# Tuning a minibinder against a universal stress protein

The target was a universal stress protein from Thermaceae, or possibly one domain of it. Its binding site combined an exposed strand edge with a neighbouring, largely hydrophobic helix surface.

Target sequence: MYQRILIPTDSSEPSEKAVRQGCQLARRLGASVSILYVNEPIALTPLVGSETIPHYEEWVREAKAAGEKALERAAQIAREEGVEAQTQLVEGRPVQKILEAAKGHDLIVMGSHGRGGLDRLLLGSVTTGVLHRSPVPVLVVRAV

Starting minibinder, 63 residues: MEEEAVVEKFEGIKVVEDEDGRLILALPNGDVALFNRKDYSIEEAIELFRIVRELYKEEKEKQ

Co-folded model of the target and the binder:
Amino acid sequence: MYQRILIPTDSSEPSEKAVRQGCQLARRLGASVSILYVNEPIALTPLVGSETIPHYEEWVREAKAAGEKALERAAQIAREEGVEAQTQLVEGRPVQKILEAAKGHDLIVMGSHGRGGLDRLLLGSVTTGVLHRSPVPVLVVRAV
Amino acid sequence: MEEEAVVEKFEGIKVVEDEDGRLILALPNGDVALFNRKDYSIEEAIELFRIVRELYKEEKEKQ
Repeated sequence: MYQRILIPTDSSEPSEKAVRQGCQLARRLGASVSILYVNEPIALTPLVGSETIPHYEEWVREAKAAGEKALERAAQIAREEGVEAQTQLVEGRPVQKILEAAKGHDLIVMGSHGRGGLDRLLLGSVTTGVLHRSPVPVLVVRAV
Repeated sequence: MEEEAVVEKFEGIKVVEDEDGRLILALPNGDVALFNRKDYSIEEAIELFRIVRELYKEEKEKQ
């Protein structure tokens, strides 16, 4: 039933916990794992208005490098759990890109960005947006 | 703060349906799953949580 699991990551501790638990689940189910990093470009045009941004190319390069590092770290977590995960770096808005990727999968596993922790579950805006619109089930893993 | 409009109890799992018709399943460790009820049955959702619960038990026993 759950055979293709999508695990978005942003290199945070909650997202890395979601990778570990999602891979443990995938191993038990015999499911494949796709780990997705969404590189969100900085929306500079309407706010800055500048055509010459001397650091723009550096920012793009550093952002992609950070995303590749996040995926490498997540893939290492998957290997620790005995799973060969596929990784993908895409450009765009996180909620939109995760929902697009969900169409090829049966389950999304995401981390919580809980705050205050002791008295209520608080989700990040990406997790909330995905939960609200996802075409497939979403398992939210709470960060401890 | 949760109403328990529909509760199916498998030890430690709560099932609540929200106003949008989505199922919310909560484990004792705070994990939550959300399902669109039109697309998935309660039984399918509970089966996923049974597997997650077993993994959680195994992890606790290693400690």

All structures and changes in binding described here were computed, not measured.

In the starting model, binder Val32 and Leu34 paired through their backbones with target Val140 and Val138, while binder Asp31 hydrogen-bonded to the backbone of target Arg142. The binder's helix laid Leu48, Ile51, Val52 and Leu55 around target Leu25, and its Glu58 formed a salt bridge with target Arg28. Every substitution was made in the binder, and "the parent" means the best design at that point.

## 1. Gly30Tyr + Ala33Leu + Leu48Val

These substitutions left the binder's predicted grip about as it was. Tyr30, like the glycine, only grazed target Arg142, and Leu33 rested on target Leu139 as alanine had. The shorter Val48 kept target Tyr2 and Leu25 but no longer reached Leu107. The starting design remained the parent.

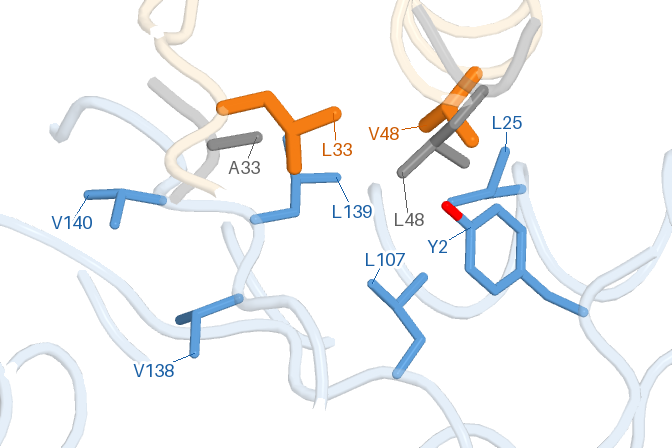
Leu48Val and Ala33Leu near target Tyr2, Leu25, Leu107 and Leu139, with old side chains gray, new ones orange and target residues blue. Here and below, any dashes link polar atoms that lie close in one sampled model; some don't hold up in repeat predictions, and the text doesn't count them.

## 2. Val32Ala + Leu48Phe + Leu55Tyr

Relative to the parent, this mutant greatly strengthened the predicted association. Tyr55 preserved leucine's packing against target Gln24, Leu25 and Arg28 and added a hydrogen bond to Gln24. A ring with a polar tip plausibly suited this partly polar patch. Phe48 lay against target Tyr2 and Leu107 but left Leu25, and Ala32 kept the backbone bond to target Val140.

Elsewhere, binder Asp31 gained a hydrogen bond to target Gln21, binder Tyr40 reached target Val136, and binder Ile51 traded target Leu25 for Tyr2. Binder Ala33 eased off target Leu139. No substitution could be credited alone, and all three were carried forward.

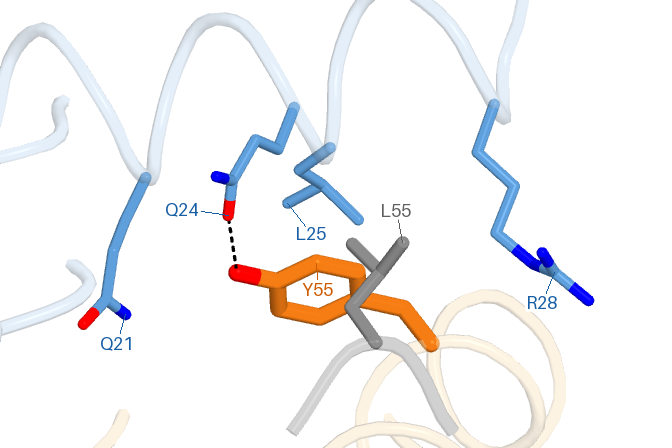
Leu55Tyr beside target Gln21, Gln24, Leu25 and Arg28.

## 3. Leu34Lys + Val52Met + Glu58His

With these substitutions, predicted affinity worsened sharply. No reliable bound arrangement emerged, so only the old contacts offered clues. Leu34 had nestled against target Leu131 and Val140, probably a poor setting for a charged lysine. Val52 had touched target Leu25, and histidine was unlikely to replace Glu58's salt bridge to target Arg28.

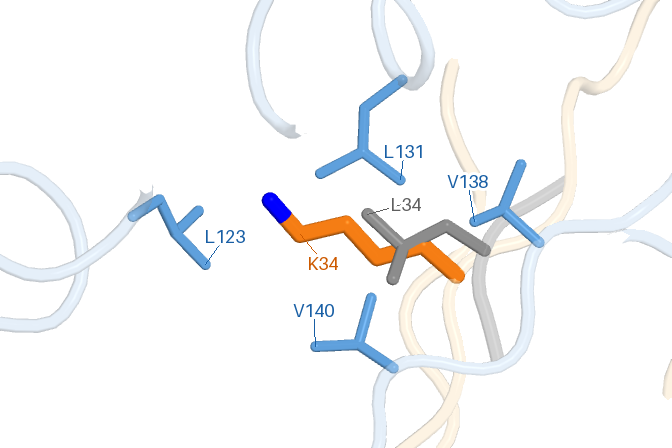
Leu34Lys, overlaid on the parent's pose, near target Leu131, Val138 and Val140.

## 4. Arg22His + Asn36Asp + Tyr55Leu

This mutant was modelled as a severely compromised binder, and its position on the target was uncertain. Asn36 had hydrogen-bonded to the backbone of target Ser134, and aspartate lacks its amide donor. Leu55 could not supply tyrosine's bond to target Gln24, while Arg22 had merely brushed target Leu131 and His132. Because the starting design had docked with Leu55, that reversion probably was not the whole explanation.

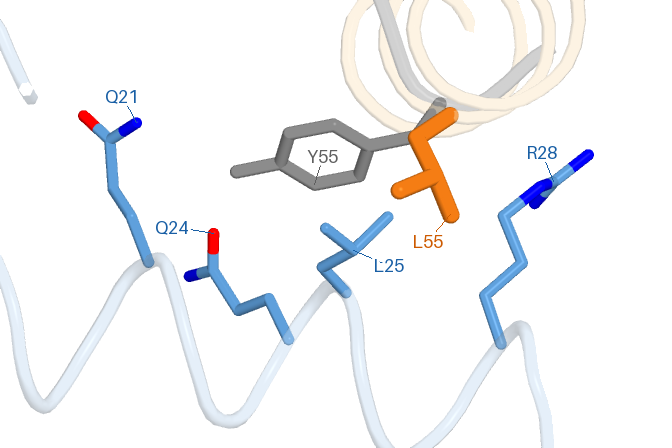
Tyr55Leu, overlaid on the parent's pose, beside target Gln24, Leu25 and Arg28.

## 5. Asp31Glu + Glu58Thr + Glu59Lys

With these changes in place, the binder was expected to bind far worse. It could not be placed with confidence. Asp31 had engaged target Gln21, Val141 and Arg142, a fit that the longer glutamate may have spoiled despite its matching charge. Thr58 removed the charge that paired with target Arg28, whereas Glu59 had scarcely reached target Gln24.

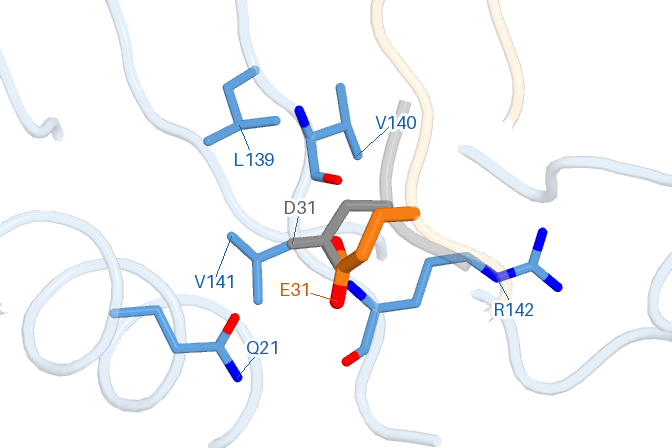
Asp31Glu near target Gln21, Val141 and Arg142.

## 6. Phe48Glu + Tyr55Arg + Tyr56His

This form was predicted to grip much less tightly, and gave no dependable complex. Glu48 put a charge where phenylalanine had covered target Tyr2 and Leu107, and Arg55 risked repulsion from target Arg28. Either could have hurt. Tyr56 had made only glancing contact with target Leu139.

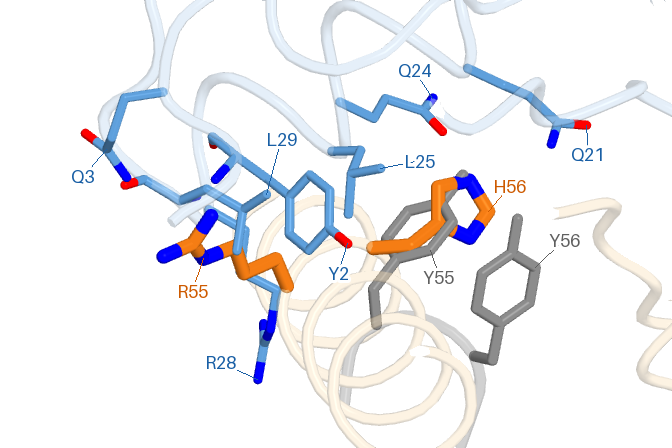
Tyr55Arg and Tyr56His, overlaid on the parent's pose, near target Gln21, Gln24, Leu25 and Arg28.

## 7. Phe48Glu + Val52Leu + Tyr56Trp

These substitutions greatly loosened the predicted grip, again leaving the binding mode unresolved. The recurrence of Glu48 suggested that its hydrophobic patch tolerated charge poorly. However, the larger Leu52 and Trp56 might also have crowded target Leu25 and Leu139.

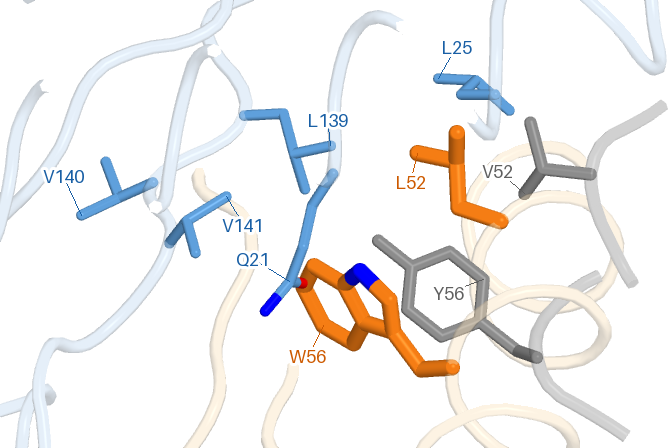
Tyr56Trp and Val52Leu near target Gln21, Leu25 and Leu139.

## 8. Ala26Leu + Leu34Ile + Tyr56Phe

Compared with the parent, this mutant strengthened the computed association. Phe56 settled against target Leu139, which tyrosine had only skimmed, perhaps because a ring without a hydroxyl better matched that nonpolar neighbour. Ile34 retained target Leu131 and the backbone bond to Val138 but gave up packing on Val140. Leu26 lightly touched target Gly117 and Leu118, where alanine had made no lasting contact, and binder Val52 gained target Leu29. All three substitutions entered the parent, their separate contributions unknown.

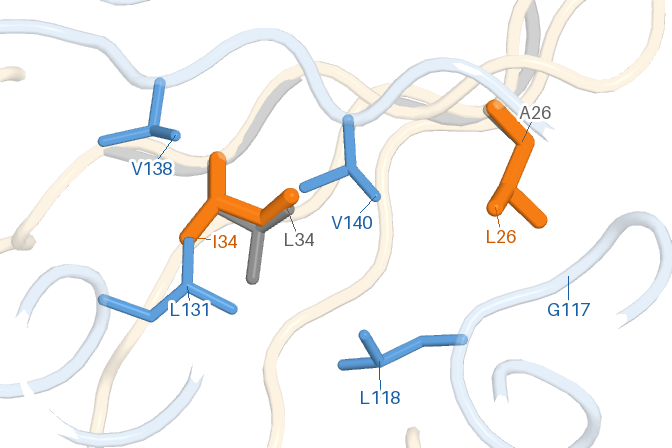
Leu34Ile and Ala26Leu with target Gly117, Leu118, Leu131, Val138 and Val140.

## 9. Val16Tyr + Arg50Lys

Predicted affinity improved with this pair. Neither position contacted the target consistently before or after, and binder Val52 lost its contact with target Leu29, so the interface did not explain the gain. Both substitutions were carried forward.

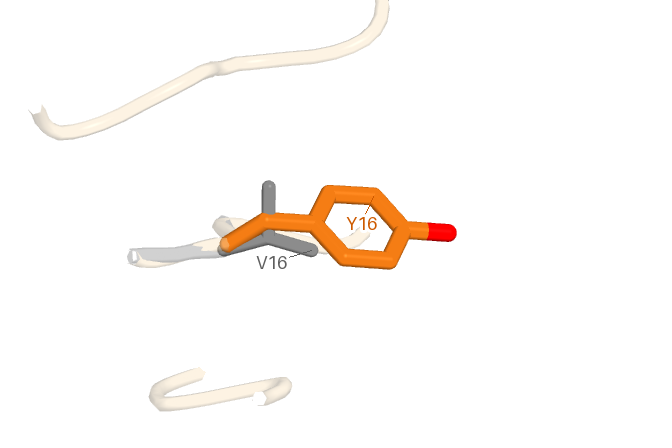
Val16Tyr, with no target residue near enough to draw.

## 10. Asp31Tyr + Asn36Ile + Tyr40Ser

This mutant behaved as a weaker binder in the prediction. Tyr31 lay against target Arg142 and paired with its backbone, but lost aspartate's contacts with Gln21 and Val141. Ile36 exchanged the bond to target Ser134 for packing on Pro137, and Ser40 abandoned target Val136 and Pro137.

The binder also shifted: its Ala33 replaced Ala32 opposite target Val140, and its Ile34 let go of target Val138 and Leu131. Although binder Arg22 and Phe35 picked up target Leu131, the original side chains may have held the strands in a better alignment.

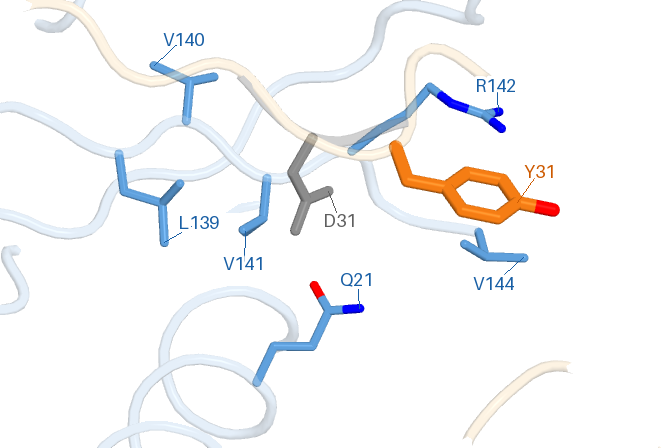
Asp31Tyr near target Gln21, Val140, Val141 and Arg142.

## 11. Glu2His + Asp31Tyr + Glu47Ala

Carrying these substitutions, the binder was expected to bind much worse, and no trustworthy placement was found. Glu2 and Glu47 had lacked stable target contacts. Suspicion therefore fell on replacing Asp31, with its hydrogen bonds to target Gln21 and Arg142.

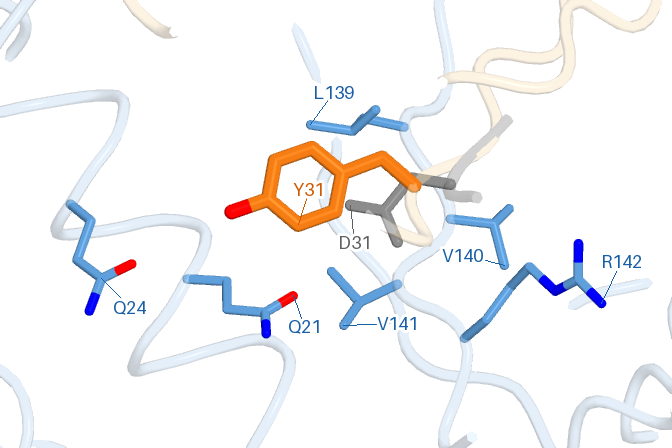
Asp31Tyr with target Gln21, Gln24, Val141 and Arg142.

## 12. Asp31Tyr + Glu61Ala

This form was computed to grip far less tightly, and its docking was likewise uncertain. Glu61 had made no regular contact with the target, which reinforced the inference that a bulky, neutral ring was a poor replacement for Asp31.

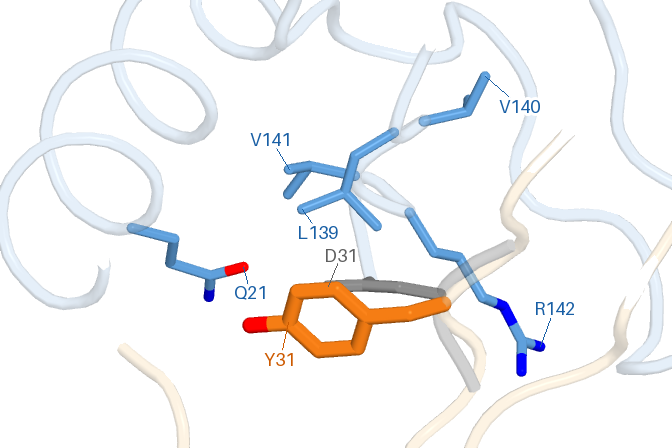
Asp31Tyr beside target Gln21 and Leu139 through Arg142.

## 13. Val6Leu + Asp31Asn

These changes loosened the predicted grip drastically. Yet Asn31 retained aspartate's contacts with target Gln21, Val141 and Arg142, and position 6 stayed out of the interface. The salt bridge from binder Glu58 to target Arg28 disappeared, for no evident reason. Negative charge near target Arg142 may have mattered, but the local contacts did not explain so large a loss.

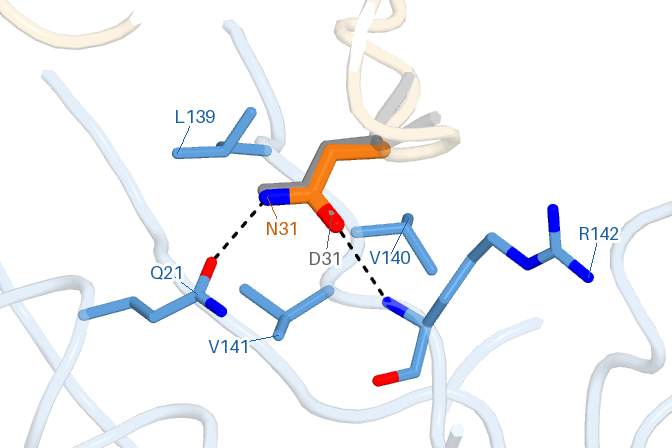
Asp31Asn near target Gln21, Val141 and Arg142.

## 14. Asn29Lys + Asp31Tyr + Ile46Leu

Relative to the parent, this mutant greatly weakened the modelled association. Tyr31 kept target Gln21 and Val141 but lost the bond to the Arg142 backbone. Lys29 dropped asparagine's faint contact with target Gln21, and position 46 remained uninvolved. Binder Ile34 gained packing on target Val140, apparently too little to compensate.

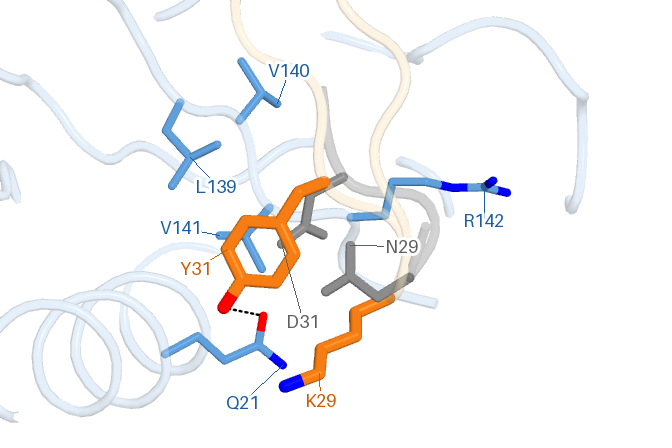
Asp31Tyr and Asn29Lys near target Gln21, Val141 and Arg142.

## 15. Ala32Met + Ala33Trp + Tyr55Asp

Predicted affinity fell steeply with this combination. Met32 added packing on target Val140, and Trp33 reached target Leu25, Leu107 and Leu139, well beyond alanine's range. Asp55, however, kept only a trace of contact with target Arg28, losing Gln24 and Leu25. Binder Asp31, Asn36 and Tyr40 also released target Gln21, Ser134 and Val136, respectively. The added bulk may have disturbed the surrounding fit while the helix lost an anchor.

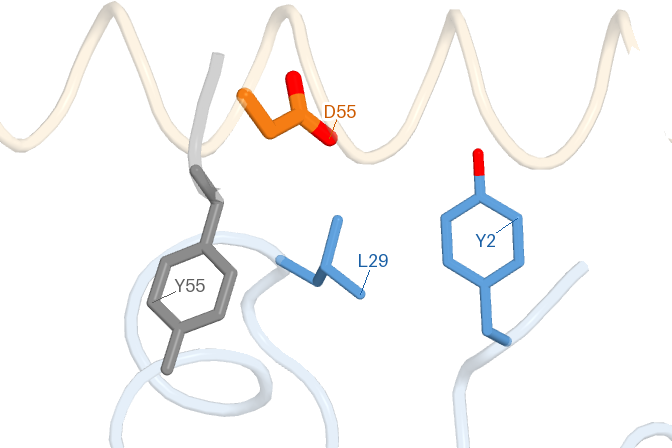
Tyr55Asp, with the parent overlaid on the mutant's pose, near target Tyr2 and Leu29.

## 16. Arg22Met + Asn29Arg + Phe35Leu

This mutant was modelled as a much poorer binder. Met22 sat more fully on target Leu131 and His132, Arg29 made a backbone hydrogen bond to target Arg142, and Leu35 kept target Pro137. Meanwhile, binder Asp31 lost target Gln21, binder Asn36 switched from target Ser134 to His132, and binder Ile51 left target Met1. Extra packing by binder Ala32 and Ile34 seemingly did not offset these rearrangements.

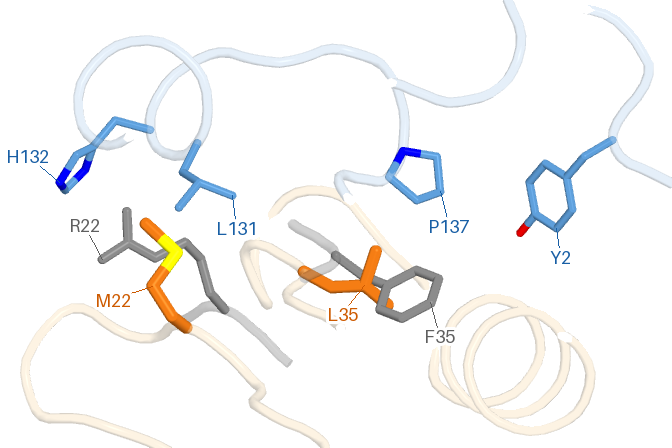
Arg22Met and Phe35Leu with target Tyr2, Leu131, His132 and Pro137.

## The final design and what the target wants

Mutant 9 was the best overall, with far stronger predicted binding than the start and a confidently modelled interface. It carried Val16Tyr + Ala26Leu + Val32Ala + Leu34Ile + Leu48Phe + Arg50Lys + Leu55Tyr + Tyr56Phe.

Final sequence: MEEEAVVEKFEGIKVYEDEDGRLILLLPNGDAAIFNRKDYSIEEAIEFFKIVREYFKEEKEKQ

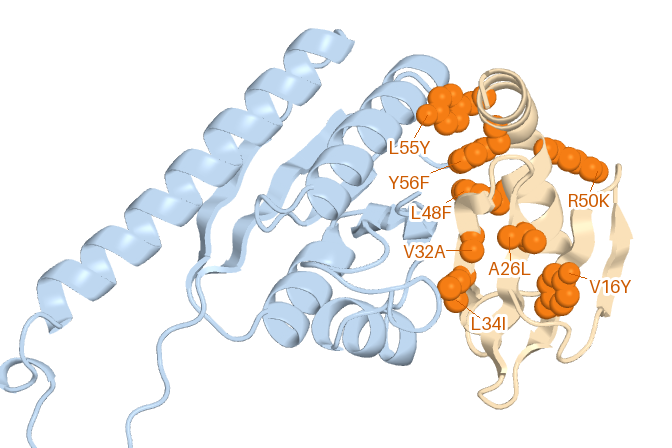
The final complex, with the target pale blue, the binder pale orange and side chains that differ from the start as orange spheres.

The predictions favored a binder strand paired through positions 32 and 34 with target Val140 and Val138, with a hydrophobic residue at 34 against target Leu131. At one end they favored the short, acidic Asp31, bonded to target Gln21 and Arg142. At the other, Asn36 bonded to target Ser134, while the aromatic Phe35 and Tyr40 covered target Pro137.

Along the binder helix, they favored nonpolar side chains: Phe48 on target Tyr2 and Leu107, Ile51 on target Met1 and Tyr2, Val52 on target Leu25 and Phe56 on target Leu139. Binder Tyr55 and Glu58 matched the polar rim at target Gln24 and Arg28.

They disfavored mutants that replaced Asp31, Asn36 or Glu58, or put charge at 34, 48 or 55, although substitutions always came in groups and none was isolated. Extra packing brought no predicted benefit when established hydrogen bonds were lost along with it.